# Nanobody variants against the UPF0435 protein SAMN05421781_0225

The target is UPF0435 protein SAMN05421781_0225, from Bacillaceae.

Target sequence: MSLEQANRDNLDYMITDLQKKLQIVNVSVMKPEHFDVDQYHEIKEIYDMVDSKNNISVSEMQAIVSELGHLRKG

Starting nanobody, numbered sequentially along the chain: EVQLVESGGGVVQPGGSLRLSCAASGFPFFIYRMYWYRQAAGIERELIATIDNQGITEYVDSVKGRFTISRDNSENTMYLQMNSLRAEDTGLYYCARRPSESPDDAYWGQGTLVTVSS

A model of the two together, with the target as the first chain:
Amino acid sequence: MSLEQANRDNLDYMITDLQKKLQIVNVSVMKPEHFDVDQYHEIKEIYDMVDSKNNISVSEMQAIVSELGHLRKG
Amino acid sequence: EVQLVESGGGVVQPGGSLRLSCAASGFPFFIYRMYWYRQAAGIERELIATIDNQGITEYVDSVKGRFTISRDNSENTMYLQMNSLRAEDTGLYYCARRPSESPDDAYWGQGTLVTVSS
């Protein structure tokens, strides 16, 4: 699956996969509908970083989740 | 608020070296790819180097082998080590964070001036 195209389906995939990779228990705080396709570049940058790392510290994870909360629309 | 503050510019002779710093605040620095740009008088800003969140670097040909970009995520700081400086390297050096592929959306610092003259 290529994530190079900025579209709704790819954005939804990245957000859903981020929920799993970040081990988010309460998914209602980070749903795909909370993000707009115009944010694709920043979301993909976060996704690629998380997907590539073997280990994410507790403080890093907290910062990533906080930044996603800052980016959400609503 | 996103803030980027460049420092380390100055006057240096051809063949000399300078190390620039970009202090970042107001965002989780470690997440984002960072950029160095420069601007000579009468010319638009040009990208010269980038470093991603994993430390992977890319350079334009004109600086490759002479400039080294690096980052220290614990200090929220990016660096540009400039060696073998030439007169054509003279300009205002900016660090940037780009929220999109468009530089129109970028967050910029105020710039730090580098002058290479004999």

Nothing here is measured: all structures and effects on binding are computed predictions.

Design 1. Pro28Arg + Asn53His + Pro99Leu scores above the starting nanobody and becomes the template, the best design so far and the base for further edits. In CDR1, Arg28 keeps proline's contact with target Glu67, adds a backbone hydrogen bond to it and reaches target Ala63. In CDR2, His53 still rests on target Met49 and gains a hydrogen bond to target Ser52, while binder Gln54 loses its own. In CDR3, Leu99 lies against target Glu42, as proline did. The added contacts may help, but no single edit can take the credit.

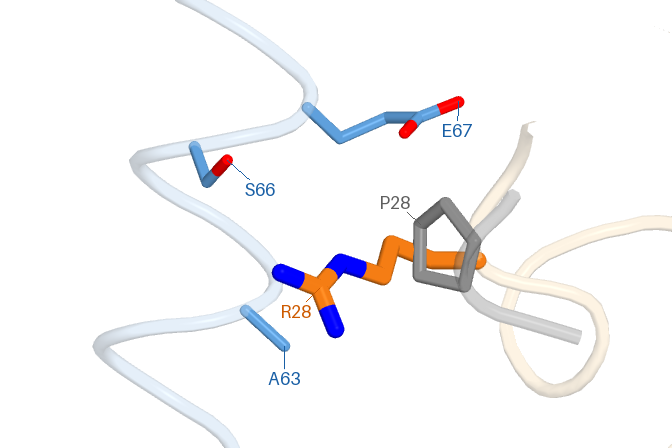
Pro28Arg beside target Ala63, Ser66 and Glu67, with the old side chain gray, the new one orange and target residues blue. Dashes in these pictures mark polar contacts in a single prediction; some don't hold up in repeat predictions, and the text doesn't count them.

Design 2. With Phe29Ile + Ser102Asp, computed binding goes up, and both edits enter the template. Neither position, in CDR1 and CDR3 respectively, holds a steady target contact before or after, so the effect may be indirect, perhaps through loop shape. Binder Tyr32, His53 and Gln54 gain packing against target Glu42, Asp48 and Ser52, respectively, while binder Arg28 and Ile31 give up some of theirs.

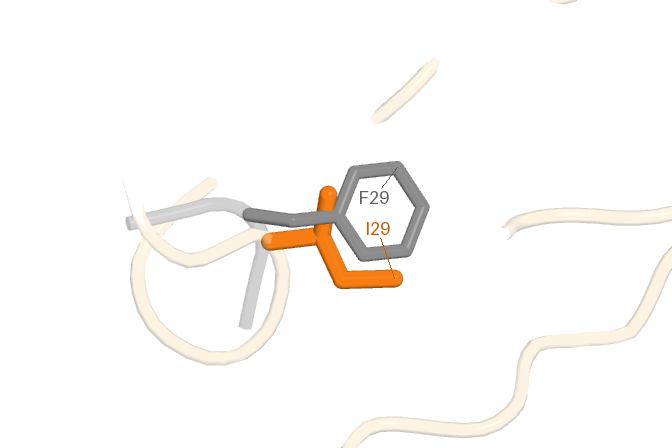
Phe29Ile, with no target residue near enough to draw.

Design 3. Arg97Gly + Arg98Gly scores far below the template. In the template's CDR3, Arg97 forms salt bridges with target Glu42 and Glu67, while Arg98 only grazes target His41 and Glu45. The variant cannot be placed reliably on the target. Losing two positive charges beside an acidic surface is a likely cause, and paired glycines may also loosen the loop.

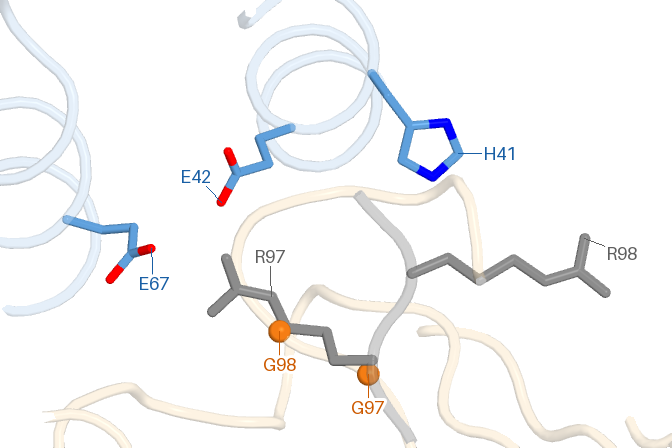
Arg97Gly + Arg98Gly laid onto the template's pose, near target His41, Glu42 and Glu67.

Design 4. Arg33Tyr + Arg97His is a much poorer predicted binder, again without a dependable pose. Histidine is shorter than arginine and mostly neutral, so it is unlikely to preserve the bridges to target Glu42 and Glu67. Replacing CDR1's Arg33, which makes a backbone hydrogen bond to target Glu45, may add to the cost.

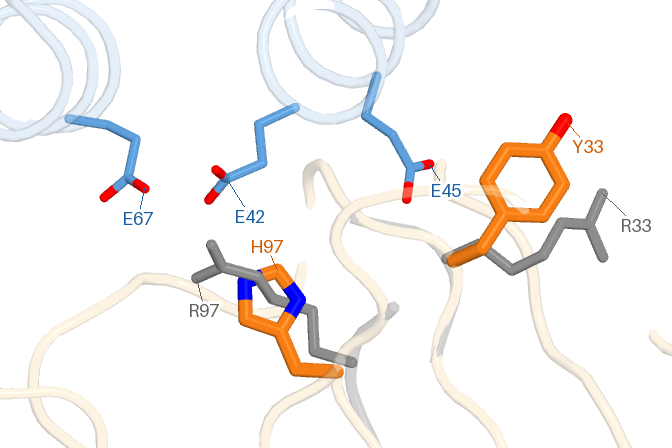
Arg33Tyr + Arg97His superimposed on the template's pose, with target Glu42, Glu45 and Glu67.

Design 5. With Phe27Ile + Ser100Arg, the modelled interface deteriorates sharply. Before and after, binder position 27 only brushes target Glu67, and position 100 target His41. Binder Tyr32 and Leu99 stop packing against target Glu42, although binder Arg97 gains a salt bridge to target Glu45. These mixed changes do not readily explain so large a drop.

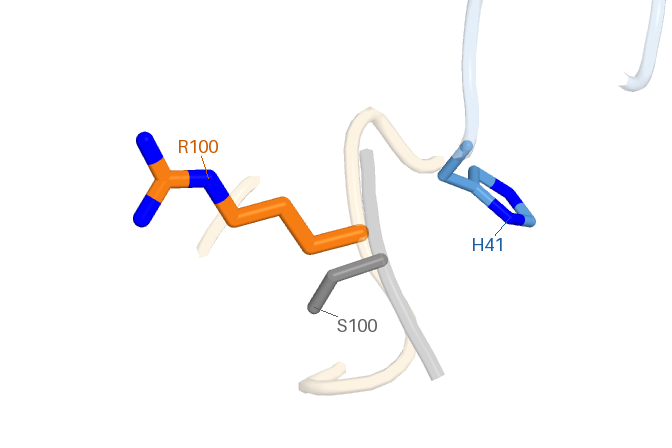
Ser100Arg next to target His41.

Design 6. Phe30His + Gln54Leu is expected to be a much weaker binder. In CDR1, Phe30 covers target Met49, Glu60, Ala63 and Ile64, whereas His30 merely skims the first two. Binder Leu54 meets target Ser52 just as glutamine did. The likelier problem is therefore the smaller, more polar ring facing a largely hydrophobic patch.

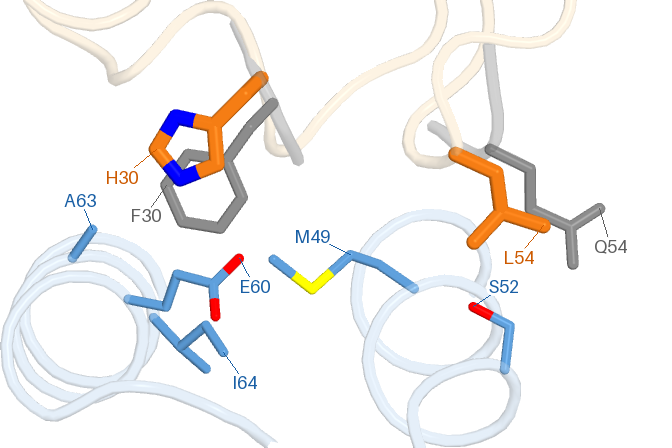
Phe30His + Gln54Leu with target Met49, Ser52, Glu60, Ala63 and Ile64.

Design 7. Ile29Leu + Glu101Arg scores below the template. In CDR3, Arg101 trades a glancing contact with target His41 for a salt bridge to target Glu4 and a hydrogen bond to its backbone. Binder position 29 still lacks a steady contact, and binder His53 loses its hydrogen bond to target Ser52. A new salt bridge does not guarantee a better prediction.

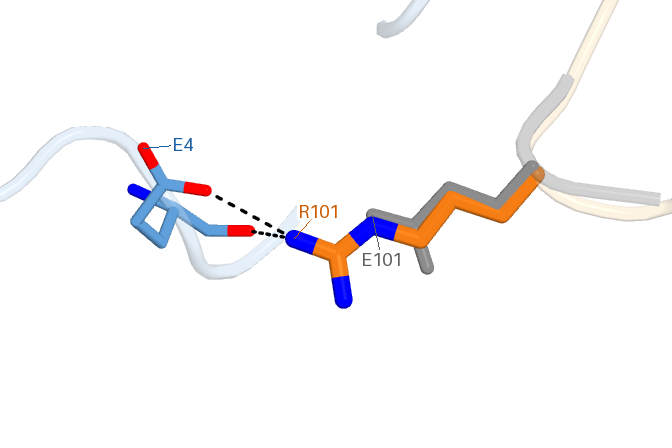
Glu101Arg and target Glu4.

Design 8. With Tyr32Trp + Arg98Leu, computed binding goes down. In CDR1, Trp32 keeps tyrosine's packing against target Glu42, Glu45 and Glu67 and adds Ile46, but loses the hydrogen bond to Glu67. Binder Leu98 only grazes target His41, and binder Arg33 loses its backbone bond to target Glu45. Extra packing apparently fails to repay the lost hydrogen bonds and charge.

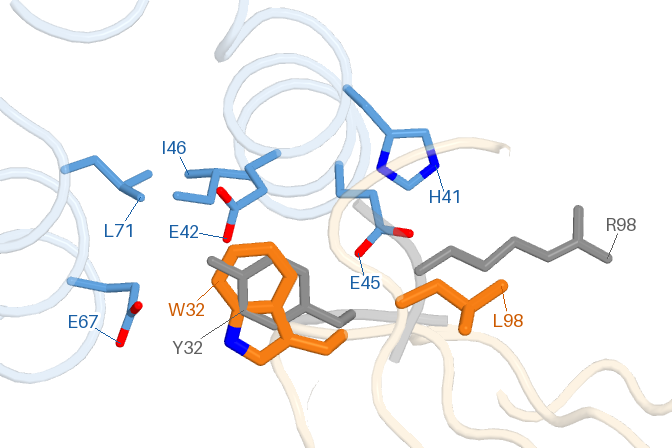
Tyr32Trp + Arg98Leu among target His41, Glu42, Glu45, Ile46, Glu67 and Leu71.

Design 9. Leu99Ala + Ser100Asn is a poorer predicted binder. The short Ala99 hardly reaches target Glu42, where leucine rested, while binder Asn100 sits closer against target His41 than serine did. This suggests that reach at position 99 matters more than the neighbouring gain.

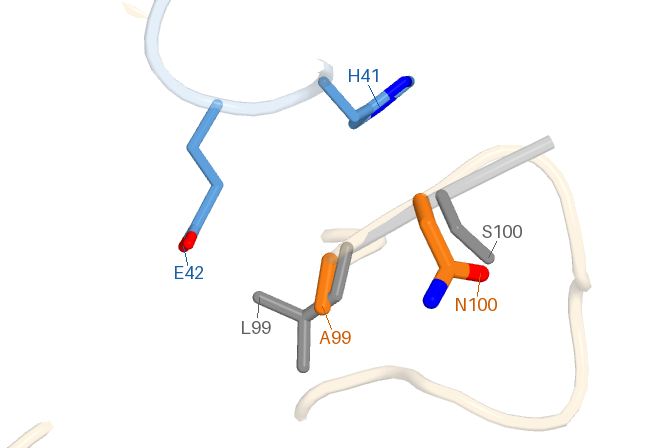
Leu99Ala + Ser100Asn beside target His41 and Glu42.

Design 10. Phe30His + Tyr32Ser scores far below the template and yields no trustworthy pose. The template's two CDR1 rings together cover the target's Met49 patch and its Glu42, Glu45 and Glu67. Smaller, polar replacements probably leave too little surface to seat the loop.

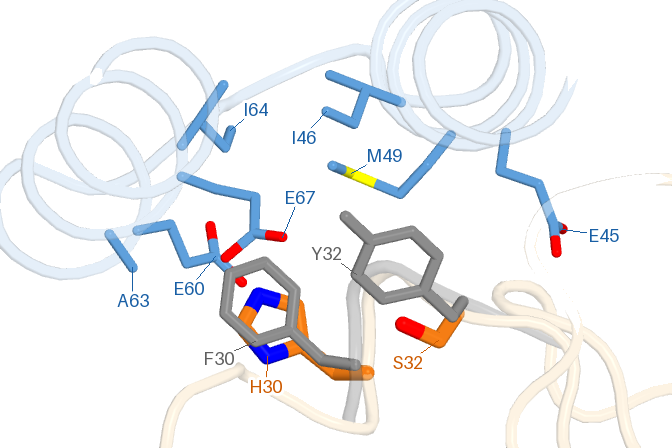
Phe30His + Tyr32Ser laid onto the template's pose, with target residues including Glu45, Met49, Glu60 and Glu67.

Design 11. With Phe30Tyr + Tyr32Pro, the modelled interface deteriorates and the pose shifts. Binder Tyr30 hydrogen-bonds to target Glu60 in place of phenylalanine's broad packing, and binder Pro32 retains only packing against target Glu67. Neighbouring binder Arg33 loses its backbone bond to target Glu45, consistent with proline distorting the loop.

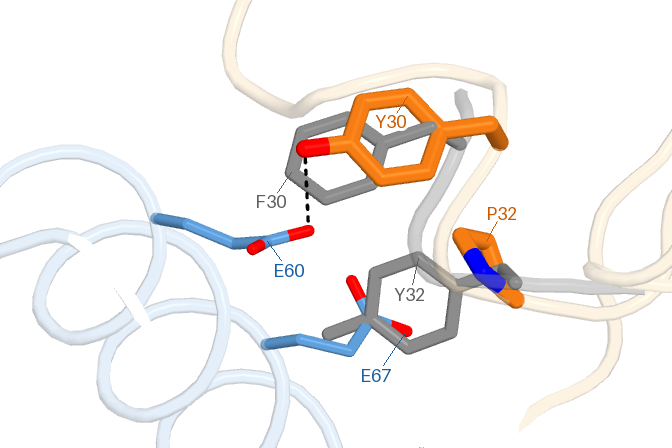
Phe30Tyr + Tyr32Pro near target Glu60 and Glu67, with the old binder laid onto the new pose.

Design 12. Arg33Asn + Arg97Gln + Leu99Lys is expected to be a far weaker binder. Its placement is too uncertain to read contacts from. Neutral Gln97 cannot form the salt bridges to target Glu42 and Glu67, and binder Lys99 apparently does not compensate for two missing arginines.

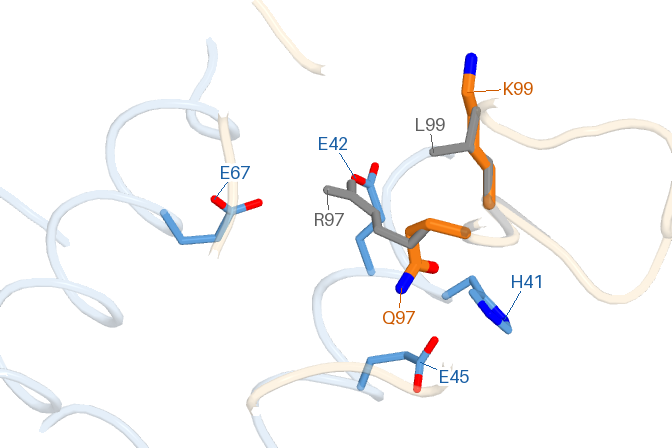
Arg97Gln + Leu99Lys overlaid on the template's pose, with target His41, Glu42, Glu45 and Glu67.

Design 13. Phe30Tyr + Leu99Lys is a better predicted binder and replaces design 2 as the template. Binder Tyr30 packs against target Met49 and Glu60, a narrower footprint than phenylalanine's, while binder Arg28 and Ile31 pick up target Ala63. Binder Lys99 keeps leucine's contact with target Glu42 and brings a complementary charge, though no salt bridge appears. Binder His53 also gains a hydrogen bond to the backbone of target Asp48. Both edits occur in earlier losing designs, which suggests that their companions caused those losses.

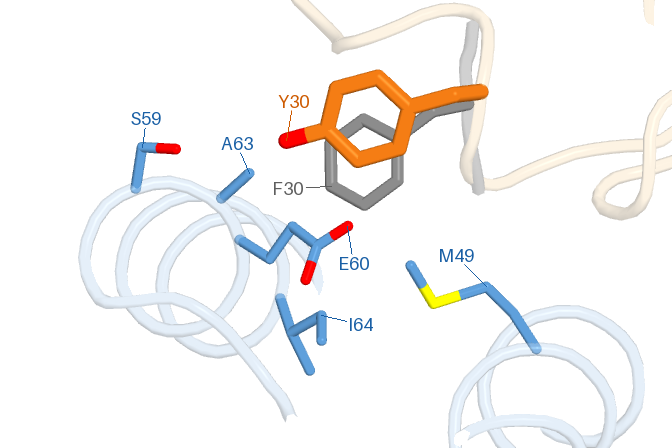
Phe30Tyr with target Met49, Ser59, Glu60, Ala63 and Ile64.

Design 14. With Ile29Leu + Tyr30Trp + Lys99Leu, computed binding goes down steeply. Binder Trp30 adds target Ile64 to its contacts, Leu99 stays against target Glu42, and Leu29 has no steady partner. The newly gained contacts with target Ala63 and the Asp48 backbone disappear. The bulkier ring may displace its neighbours, but the lost charge or altered loop could also contribute.

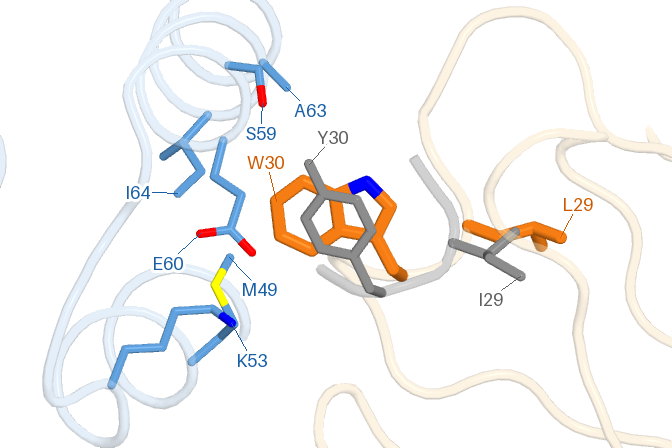
Ile29Leu + Tyr30Trp with target Met49, Lys53, Ser59, Glu60, Ala63 and Ile64.

Design 15. Phe27Met + Tyr32Trp + Ser100Gly scores below the template. Binder positions 27 and 100 remain peripheral, and this time Trp32 preserves all of tyrosine's contacts, including the hydrogen bond to target Glu67. Losing that bond therefore cannot explain both Trp32 results. Here binder Tyr30 stops packing against target Met49 and Glu60, hinting at a rearranged CDR1.

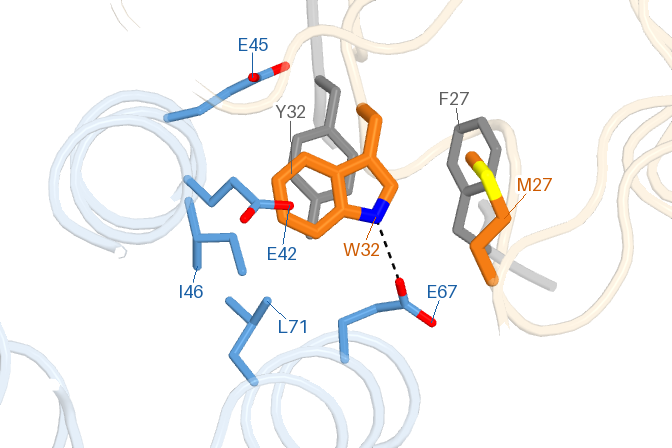
Phe27Met + Tyr32Trp with target Glu42, Glu45, Ile46, Glu67 and Leu71.

Design 16. Ile31Phe + Arg97His is a far poorer predicted binder. In CDR1, Phe31 keeps isoleucine's contacts with target Ile46, Ala63 and Ile64 and extends to Met49 and Glu67. Binder His97 touches and hydrogen-bonds to target Glu42, but both salt bridges are gone. Their loss is the likelier cause, since every design replacing Arg97 fares much worse, although always alongside other edits.

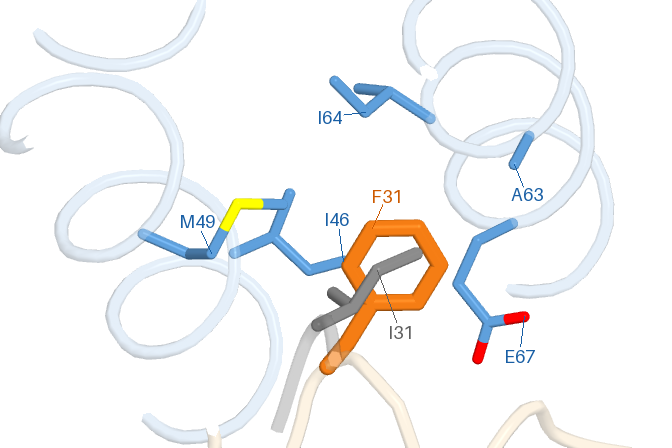
Ile31Phe among target Ile46, Met49, Ala63, Ile64 and Glu67.

Design 17. With Arg28Tyr + Arg33Lys + Tyr107Lys, the modelled interface deteriorates greatly. Binder Tyr28 still rests on target Ala63, and Lys33 keeps the backbone bond to target Glu45. In CDR3, position 107 loses its faint contact with target Glu42, and Lys99 stops packing there. These modest changes leave the size of the drop unexplained.

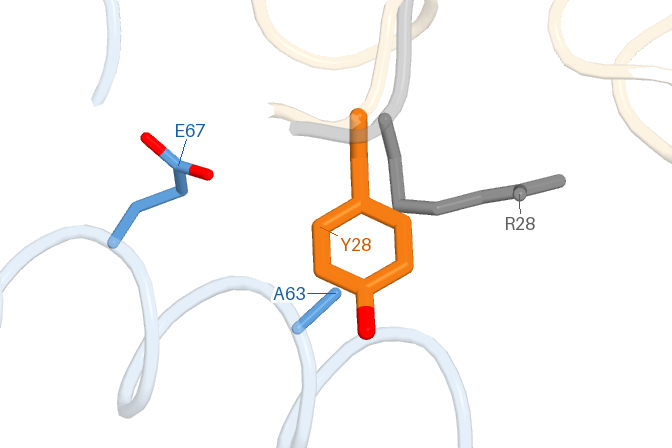
Arg28Tyr beside target Ala63 and Glu67.

Design 13 is the best overall, scoring far above the start with a confidently predicted interface. Relative to the starting nanobody, it carries Pro28Arg + Phe29Ile + Phe30Tyr + Asn53His + Pro99Lys + Ser102Asp.

Final sequence: EVQLVESGGGVVQPGGSLRLSCAASGFRIYIYRMYWYRQAAGIERELIATIDHQGITEYVDSVKGRFTISRDNSENTMYLQMNSLRAEDTGLYYCARRKSEDPDDAYWGQGTLVTVSS

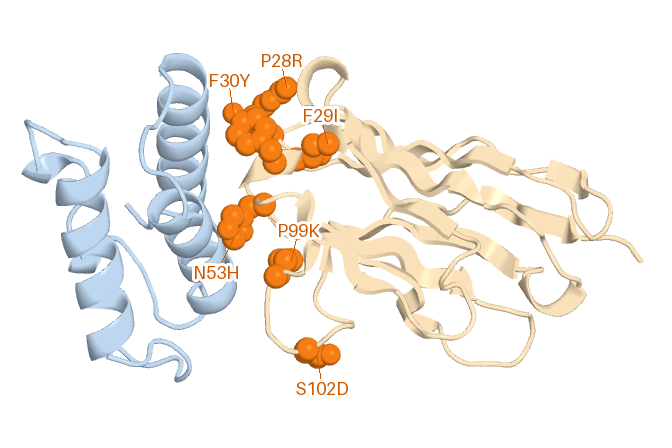
The whole final complex, with the target pale blue, the binder pale orange and side chains that differ from the start as orange spheres.

The predictions favor a binder that matches both the acidic and the hydrophobic parts of the target's helices. In CDR3, that means Arg97 bridging target Glu42 and Glu67, with a long side chain such as lysine at 99. In CDR1, it means tyrosine or phenylalanine at 30 against target Met49 and Glu60, isoleucine at 31 against target Ile46, Ala63 and Ile64, and tyrosine at 32 hydrogen-bonded to target Glu67, flanked by the binder's arginines at 28 and 33. In CDR2, histidine at 53 supplies hydrogen bonds to target Asp48 and Ser52.

The predictions disfavor designs that replace binder Arg97 or Arg33, put histidine or tryptophan at 30, or exchange Tyr32 for something smaller or bulkier. Designs adding arginine at 100 or 101 also score lower, so the placement of positive charge seems to matter more than its amount. Because every design combines edits, each of these single-position preferences remains an inference.